# Mutating a minibinder against a Spo0A domain protein

The target is the sporulation initiation factor Spo0A C-terminal domain-containing protein from *Pumilibacter*.

Target sequence: MEKQVTRMTVQRLLISLGVTPKSNGYRYLTSAIMIKLEKRPGDVTMLRLCEQLGAENNATAASVERSMRFAIERAYNLNKLSGINDLFNAYVITKSPTLSDFIMYLVEYLDSFYQFDDLRIV

Starting binder sequence: NEMMRQIGRYLSGEETAEVRRLFDRLGTPEKRREFAATYRVVKHNFADRGDLAATYRNLVIAARNLLAQ

The two are predicted to dock like this:
Amino acid sequence: MEKQVTRMTVQRLLISLGVTPKSNGYRYLTSAIMIKLEKRPGDVTMLRLCEQLGAENNATAASVERSMRFAIERAYNLNKLSGINDLFNAYVITKSPTLSDFIMYLVEYLDSFYQFDDLRIV
Amino acid sequence: NEMMRQIGRYLSGEETAEVRRLFDRLGTPEKRREFAATYRVVKHNFADRGDLAATYRNLVIAARNLLAQ
């Protein structure tokens, strides 16, 4: 059975980690992770990513970045980001992650899952 | 493999041998890919910052948890 990483897959993961669906950070993080999954790791800088999302949402790059960081910090303060440790079977989360690190963790996890479930290009 | 060579640069020979032993027991490509993803995060978070004790502990924990699945 082929599994594919979709926007809904990313959204469900974010919710499980305490990123609430009504925040701007939720929408931006969803889009950011989808963009990173579609491109090779390291092809898109965080600045470029926030600029693209800002342009698409009539917001500044700084506002986009702050919205995403706030969602992550809130999830950490609610003790929900320990779920990342479950994803990796390891104690990865020891402090509030940076925006870049948080996106990296989710992309690494989803990319490995996608590779396990789809070894061929459709 | 390149991941195990990198691990050998961070950890002692004894620690590297233990991680290799556990990795070799994972048994499926899926578990080995999951371990590789964890390695990249552990490397970024700990090994690259010089926290080699946390590097070793997390790699062993990850492998053992995957073996228990």
């Amino acid at each position: 059975m082929e599994k594919q990483v979709t926007r809904m897959t990313v959204q469900r993961l974010l919710i499980s980690l305490g990123v609430t669906p009504k925040s701007n950070g939720y929408r931006y993080l969803t889009s950011a992770i989808m963009i990173k999954l579609e491109k090779r790791p390291g092809d898109v800088t965080m600045l470029r990513l926030c600029e693209q999302l800002g342009a698409e949402n009539n917001a500044t790059a700084a506002s986009v970045e702050r919205s995403m960081r706030f969602a992550i910090e809130r999830a950490y303060n609610l003790n929900k980001l320990s779920g990342i440790n479950d994803l990796f079977n390891a104690y990865v989360i020891t402090k509030s992650p940076t925006l870049s690190d948080f996106i990296m963790y989710l992309v690494e996890y989803l990319d490995s899952f996608y590779q396990f479930d789809d070894l061929r290009i459709v | 493999n390149e991941m195990m060579r990198q691990i050998g640069r961070y950890l002692s020979g004894e620690e590297t041998a233990e991680v290799r032993r556990l990795f070799d027991r994972l048994g499926t490509p899926e578990k080995r890919r999951e371990f590789a993803a964890t390695y990249r995060v552990v490397k970024h978070n700990f090994a690259d910052r010089g926290d080699l004790a946390a590097t070793y502990r997390n790699l062993v924990i990850a492998a053992r948890n995957l073996l228990a699945q």

All structures and effects described here are computational predictions about the binding interface, not measurements.

## p.Glu34Asp

What follows from shortening the binder's Glu34 to aspartate?

The candidate is predicted to bind worse and is dropped. Glu34, on helix 3, only grazes target Asn89, whereas Asp34 lies against target Phe113. An aromatic ring is probably a poor neighbor for its carboxylate.

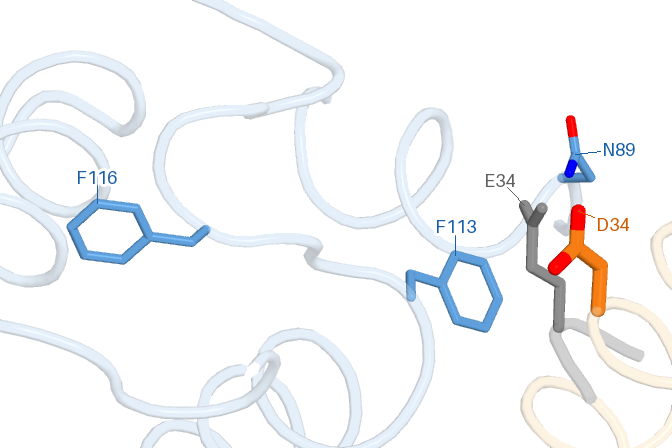
p.Glu34Asp near target Asn89, Phe113 and Phe116, with the old side chain gray, the new one orange and target residues blue. Each close-up shows one of several predicted models, with close polar atoms joined by dashes; the description keeps to bonds found in a majority of the models.

## p.Glu34Ala

How does alanine fare at the same position?

It is predicted to be helpful and enters the parent sequence. Like aspartate, it meets target Phe113, and in both candidates binder Arg40 gains a hydrogen bond to target Ser112. With such similar contacts, the advantage plausibly comes from placing a small, uncharged group beside the ring.

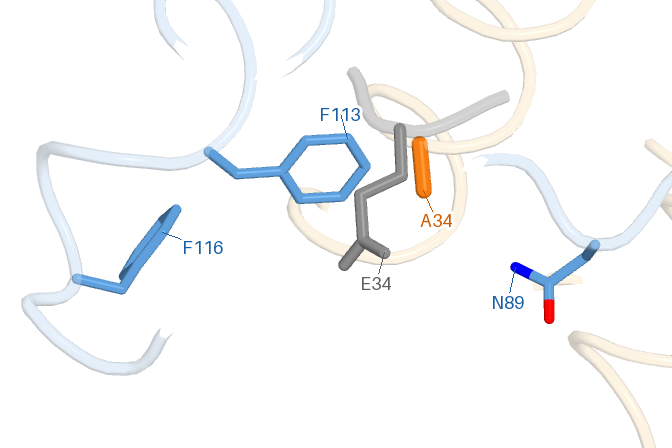
p.Glu34Ala with target Asn89, Phe113 and Phe116.

## p.Arg33Thr, p.Ala34Met, p.Val41Met

What if helix 3 takes a threonine and two methionines?

Binding is predicted to weaken greatly, so the parent sequence stands. Thr33 loses arginine's contact with target Phe116, while Met34 reaches both that ring and Phe113. Met41 has the same target neighbors as valine. Crowding is possible, but the contacts single out no cause.

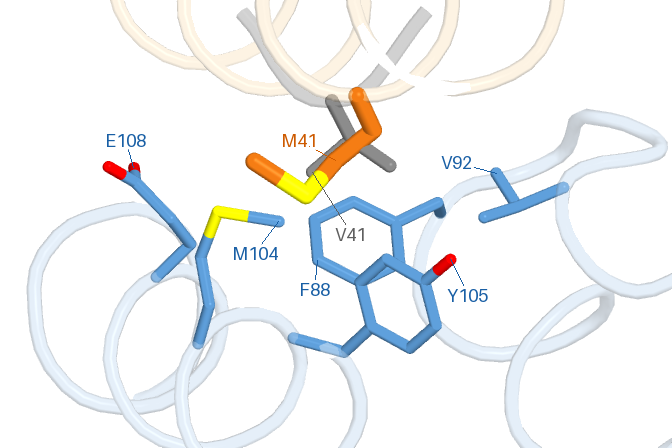
p.Val41Met among target Phe88, Val92, Met104, Tyr105 and Glu108.

## p.His44Leu, p.Ala62Arg

How does the binder respond to leucine at 44 and arginine at 62?

It is far less likely to bind, by the model, and both are discarded. His44 had hydrogen-bonded to target Asp101, which leucine's side chain cannot do, and Ala62 shared a backbone hydrogen bond with target Asn89. The candidate cannot be placed reliably, so its contacts are unknown.

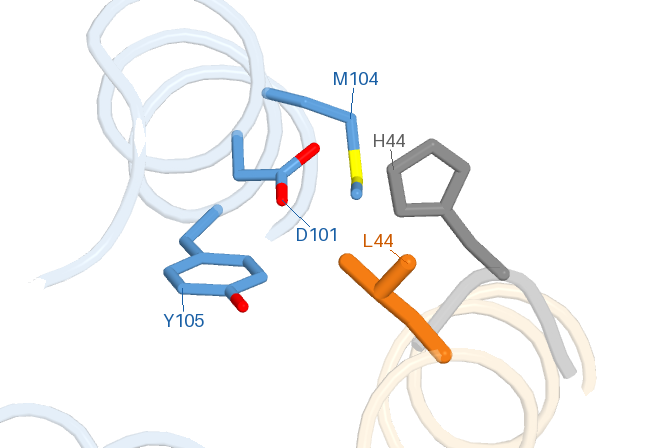
p.His44Leu beside target Asp101, Met104 and Tyr105.

## p.Arg40His

What does histidine do in place of the binder's Arg40?

The mutation is predicted to destabilize the complex, so arginine stays. Arg40 forms a salt bridge with target Glu108 and a hydrogen bond with target Ser112. Shorter and mostly neutral, histidine hydrogen-bonds to Glu108 but gives up both original bonds, which likely explains the cost.

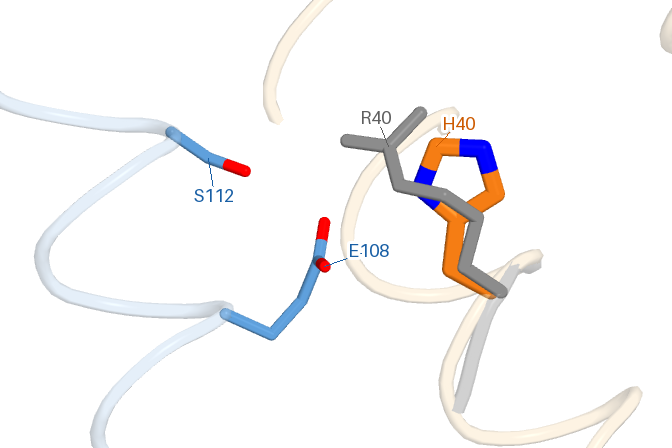
p.Arg40His with target Glu108 and Ser112.

## p.Arg33Thr, p.Val41Ile

What happens when Thr33 is paired with Ile41 in the binder?

The pair is predicted to be harmful and is not kept. Position 33 still touches target Phe116. Ile41 retains valine's target neighbors except Met104, so it may fit this largely hydrophobic patch differently, though either mutation could be responsible.

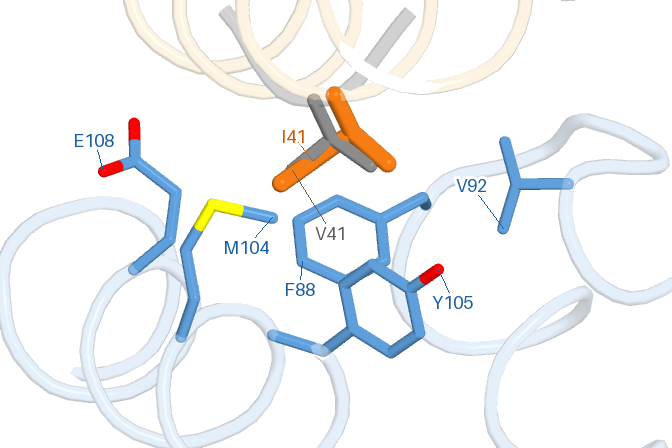
p.Val41Ile among target Phe88, Val92, Met104, Tyr105 and Glu108.

## p.Arg33Met, p.Arg40Lys, p.Asn45Asp

How do these three mutations along helix 3 play out?

Much worse binding is predicted, and none is retained. Met33 loses contact with target Phe116, and Lys40 keeps the salt bridge to target Glu108 but misses Ser112. Asp45 lacks asparagine's hydrogen bond to the target's Val92 backbone and brings negative charge near target Asp101. Each may contribute.

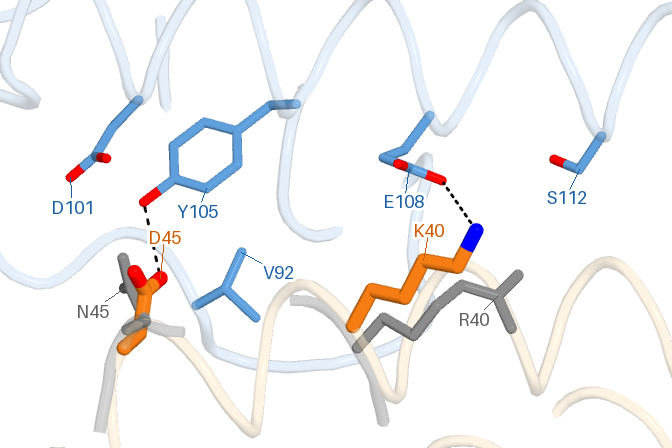
p.Asn45Asp and p.Arg40Lys with target Val92, Asp101, Tyr105, Glu108 and Ser112.

## p.His44Glu

What is the effect of glutamate at binder position 44?

It is predicted to destabilize the complex severely, and histidine remains. Both side chains rest against target Met104, but histidine's hydrogen bond to target Asp101 gives way to neighboring negative charges. The lost bond and added repulsion are the likely causes.

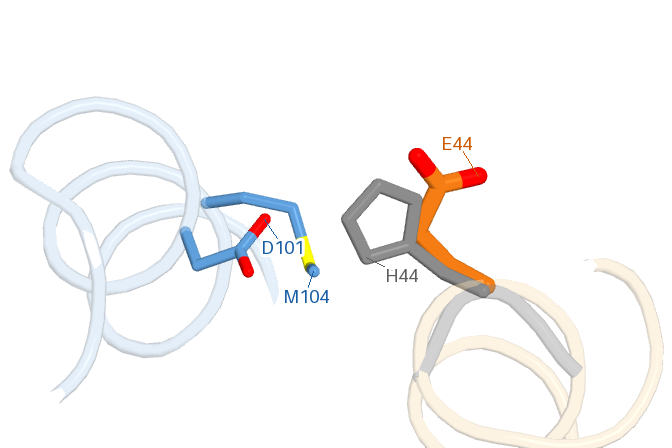
p.His44Glu beside target Asp101 and Met104.

## p.Arg49Lys, p.Asn58Gln

What comes of conservative swaps at binder positions 49 and 58?

Together they are predicted to strengthen binding, and both join the parent sequence. Lys49 gives up arginine's salt bridge to target Asp101. Gln58, on helix 4, keeps the packing and backbone hydrogen bond with target Tyr91 but leaves Ala90. These contacts do not explain the gain.

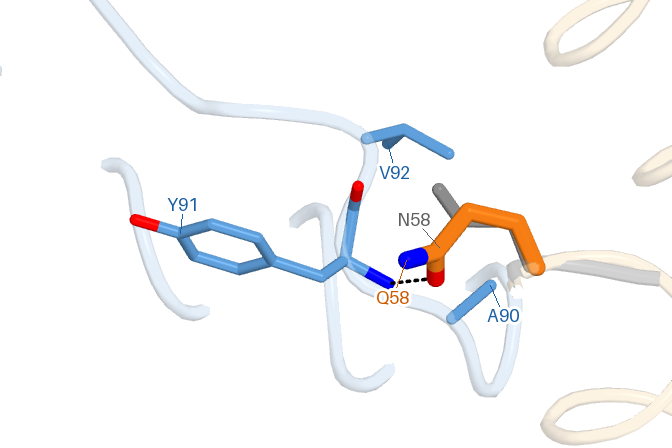
p.Asn58Gln with target Ala90, Tyr91 and Val92.

## p.Glu30Arg, p.Asn45Gln, p.Gln58Asn

What if the binder regains Asn58 alongside Arg30 and Gln45?

This combination is predicted to be very harmful and is set aside. Arg30 loses glutamate's contact with target Asp118, while Asn58 recovers target Ala90. Gln45 still hydrogen-bonds to target Tyr105 but misses the Val92 backbone, suggesting that amide reach matters, although its effect is not isolated.

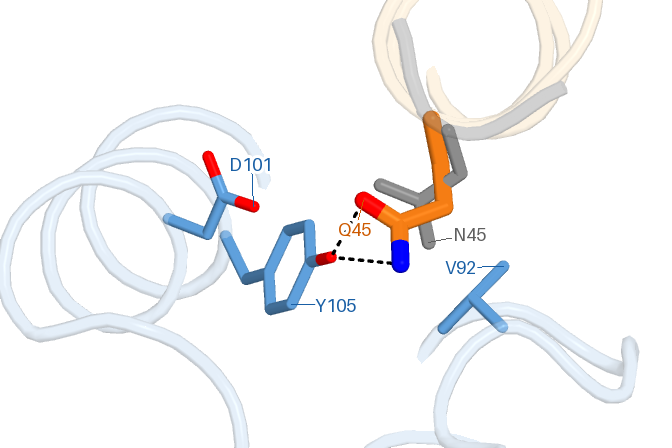
p.Asn45Gln near target Val92, Asp101 and Tyr105.

## p.Arg40Ser, p.Ala62Asn

How does a binder with Ser40 and Asn62 compare?

By the model, it is much less likely to bind, and it is rejected. No dependable complex emerges. Serine cannot reproduce Arg40's salt bridge to target Glu108, and asparagine may crowd the spot where Ala62 brushes target Phe88, Asn89 and Ala90.

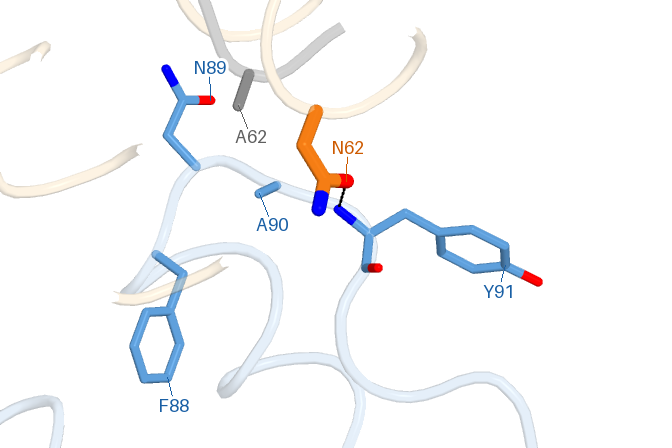
p.Ala62Asn with target Phe88, Asn89, Ala90 and Tyr91.

## p.Val41Gln, p.His44Asn

What do amides bring to binder positions 41 and 44?

They are predicted to weaken binding sharply and are left behind. The binder's placement is uncertain. Glutamine would put a polar group where valine meets target Phe88, Val92 and Tyr105, and asparagine may fall short of histidine's partner, target Asp101.

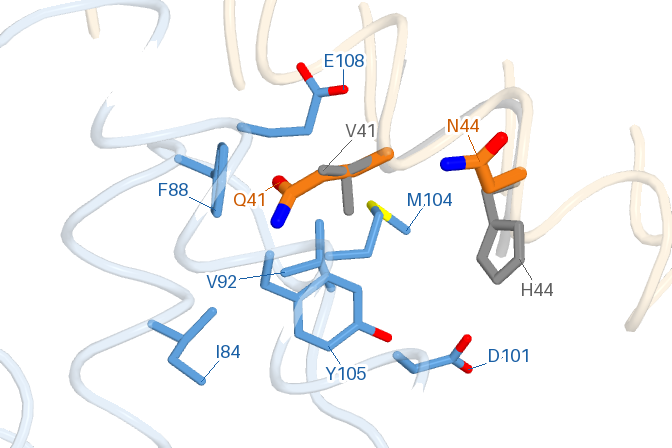
p.Val41Gln and p.His44Asn laid onto the parent's pose, near target Phe88, Val92, Asp101, Met104 and Tyr105.

## p.Gln6Glu, p.Glu15Gln, p.Pro29Arg

What results from one mutation in each of the first three helices?

The trio is predicted to stabilize the complex, giving a new parent sequence. None of these positions steadily touches the target before or after, although binder Phe46 gains contact with target Thr94. An indirect effect on helix shape or charge distribution is possible, with no single mutation identifiable as the cause.

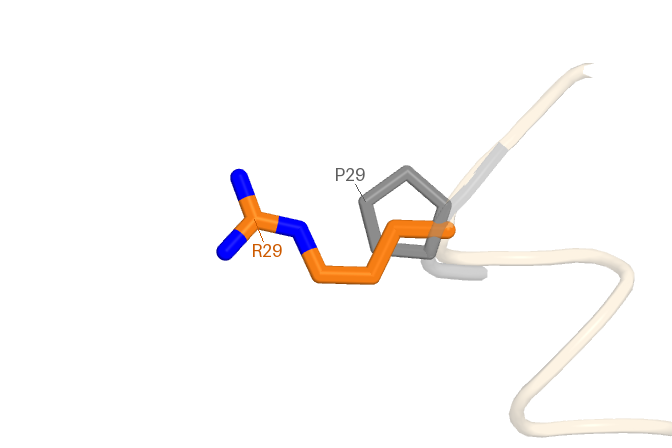
p.Pro29Arg, with no target residue near enough to draw.

## p.Ala37Met, p.Ile61Met, p.Gln69Tyr

How does the binder fare with two new methionines and a terminal tyrosine?

It is predicted to bind far worse, leaving the parent sequence unchanged. In the parent, Ala37 skims target Phe88, Glu108, Ser112 and Phe113, Ile61 leans on target Tyr91, and Gln69 hydrogen-bonds to target Asn89. Met37 might overfill its space, but there is no trustworthy bound arrangement to confirm this.

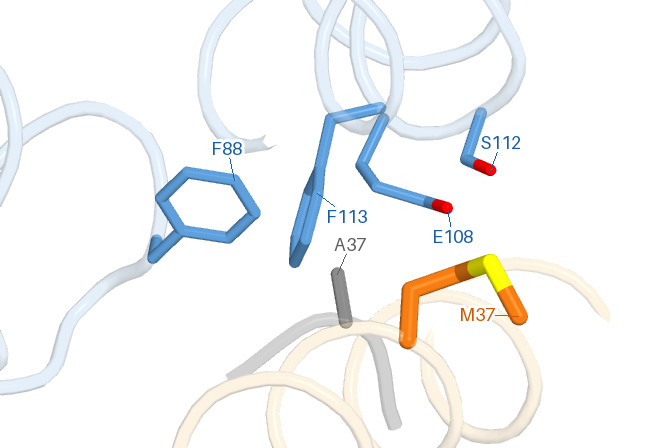
p.Ala37Met among target Phe88, Glu108, Ser112 and Phe113.

## p.Val41Ile, p.Gln58Arg, p.Ala62Ile

What if binder positions 41, 58 and 62 all grow?

Strong destabilization is predicted, and the candidate is dropped. Its binding geometry is unresolved. Larger side chains could disturb Val41's fit against target Phe88, Gln58's bond to target Tyr91, or Ala62's approach to the same target segment.

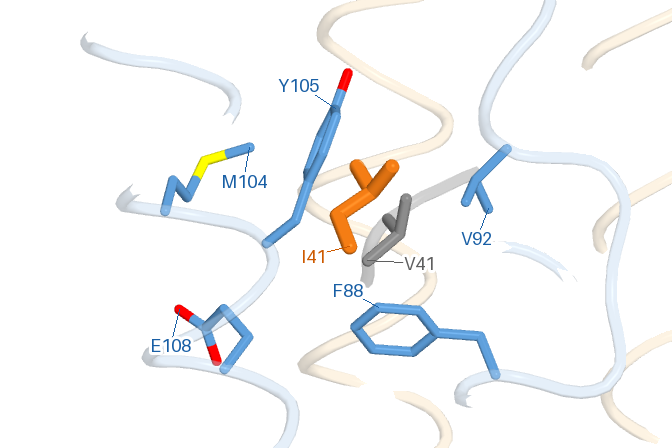
p.Val41Ile with target Phe88, Val92, Met104, Tyr105 and Glu108.

## p.Val41Lys, p.Val42Phe, p.Ala62Leu

What do Lys41, Phe42 and Leu62 do to the binder?

They are predicted to be highly harmful and are not carried forward. The model settles on no reliable placement. Lysine would bring charge into Val41's hydrophobic surroundings, while the others add bulk where binder Val42 and Ala62 lightly touch the target.

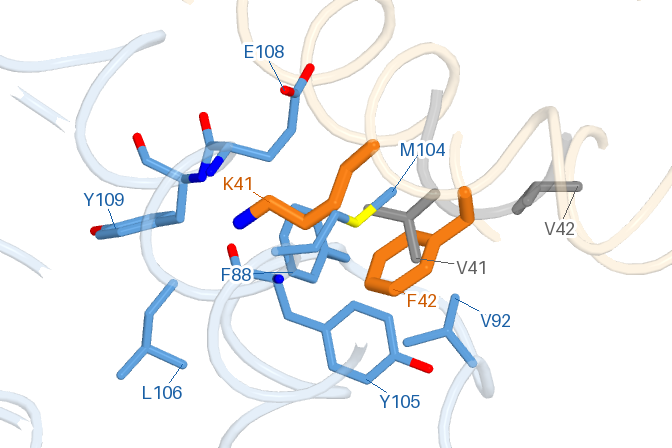
p.Val41Lys and p.Val42Phe laid onto the parent's pose, near target Phe88, Val92, Tyr105 and Glu108.

## p.Gln58Asn

What happens when binder position 58 alone returns to asparagine?

The reversal is predicted to weaken binding, so glutamine stays. Both amides hydrogen-bond to the target's Tyr91 backbone. Asparagine adds contact with target Ala90, but binder Leu66 loses target Asn89. The longer glutamine may seat helix 4 better, and it probably contributed to the earlier gain with p.Arg49Lys.

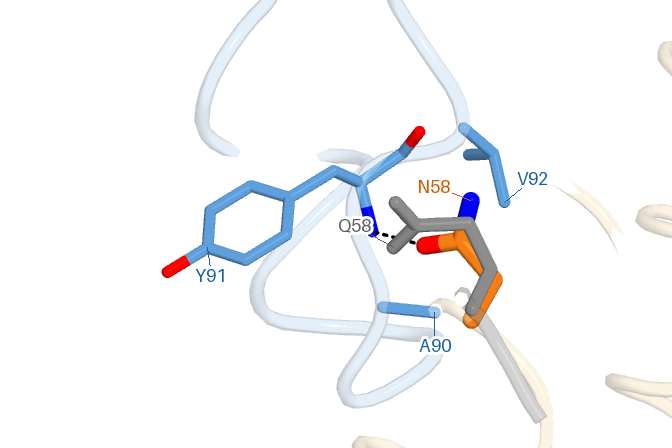
p.Gln58Asn beside target Ala90, Tyr91 and Val92.

## The resulting design and what the target favors

The best design carries p.Gln6Glu, p.Glu15Gln, p.Pro29Arg, p.Glu34Ala, p.Arg49Lys and p.Asn58Gln. It is predicted to bind far better than the starting binder, with a confidently modelled interface.

Final binder sequence: NEMMREIGRYLSGEQTAEVRRLFDRLGTREKRRAFAATYRVVKHNFADKGDLAATYRQLVIAARNLLAQ

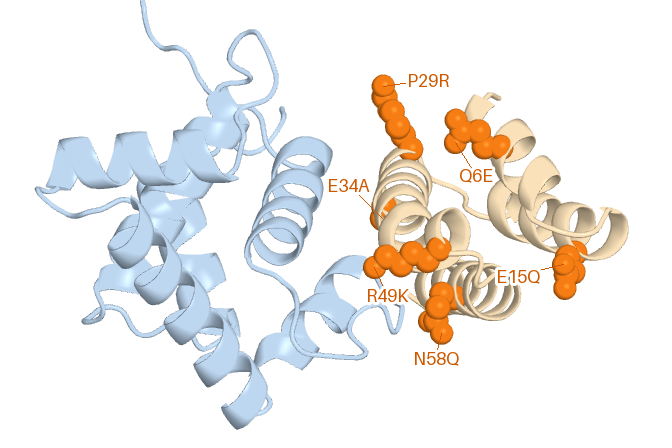
The final complex, with the target pale blue, the binder pale orange and side chains that differ from the start as orange spheres.

The predictions favor an interface carried by binder helices 3 and 4. On helix 3, they favor small, uncharged Ala34 against target Phe113 and compact, hydrophobic Val41 against target Phe88, Val92 and Tyr105. Binder Thr38 and Phe46 extend this packing but were never varied. The preferred polar partners are a long, positive Arg40 for target Glu108 and Ser112, a hydrogen-bonding His44 for target Asp101, and the short amide of Asn45 for target Tyr105 and the Val92 backbone.

On helix 4, the model prefers glutamine to asparagine at 58, where it joins binder Ile61 against target Tyr91. Binder Asn65, Leu66 and the terminal Gln69 engage target Asn89.

The predictions argue against acidic side chains near target Asp101 or Phe113 and against shortening binder Arg40. They also disfavor every candidate that replaces binder Val41 or Asn45 or enlarges Ala62, although those mutations appear only in combinations, so their individual costs remain uncertain.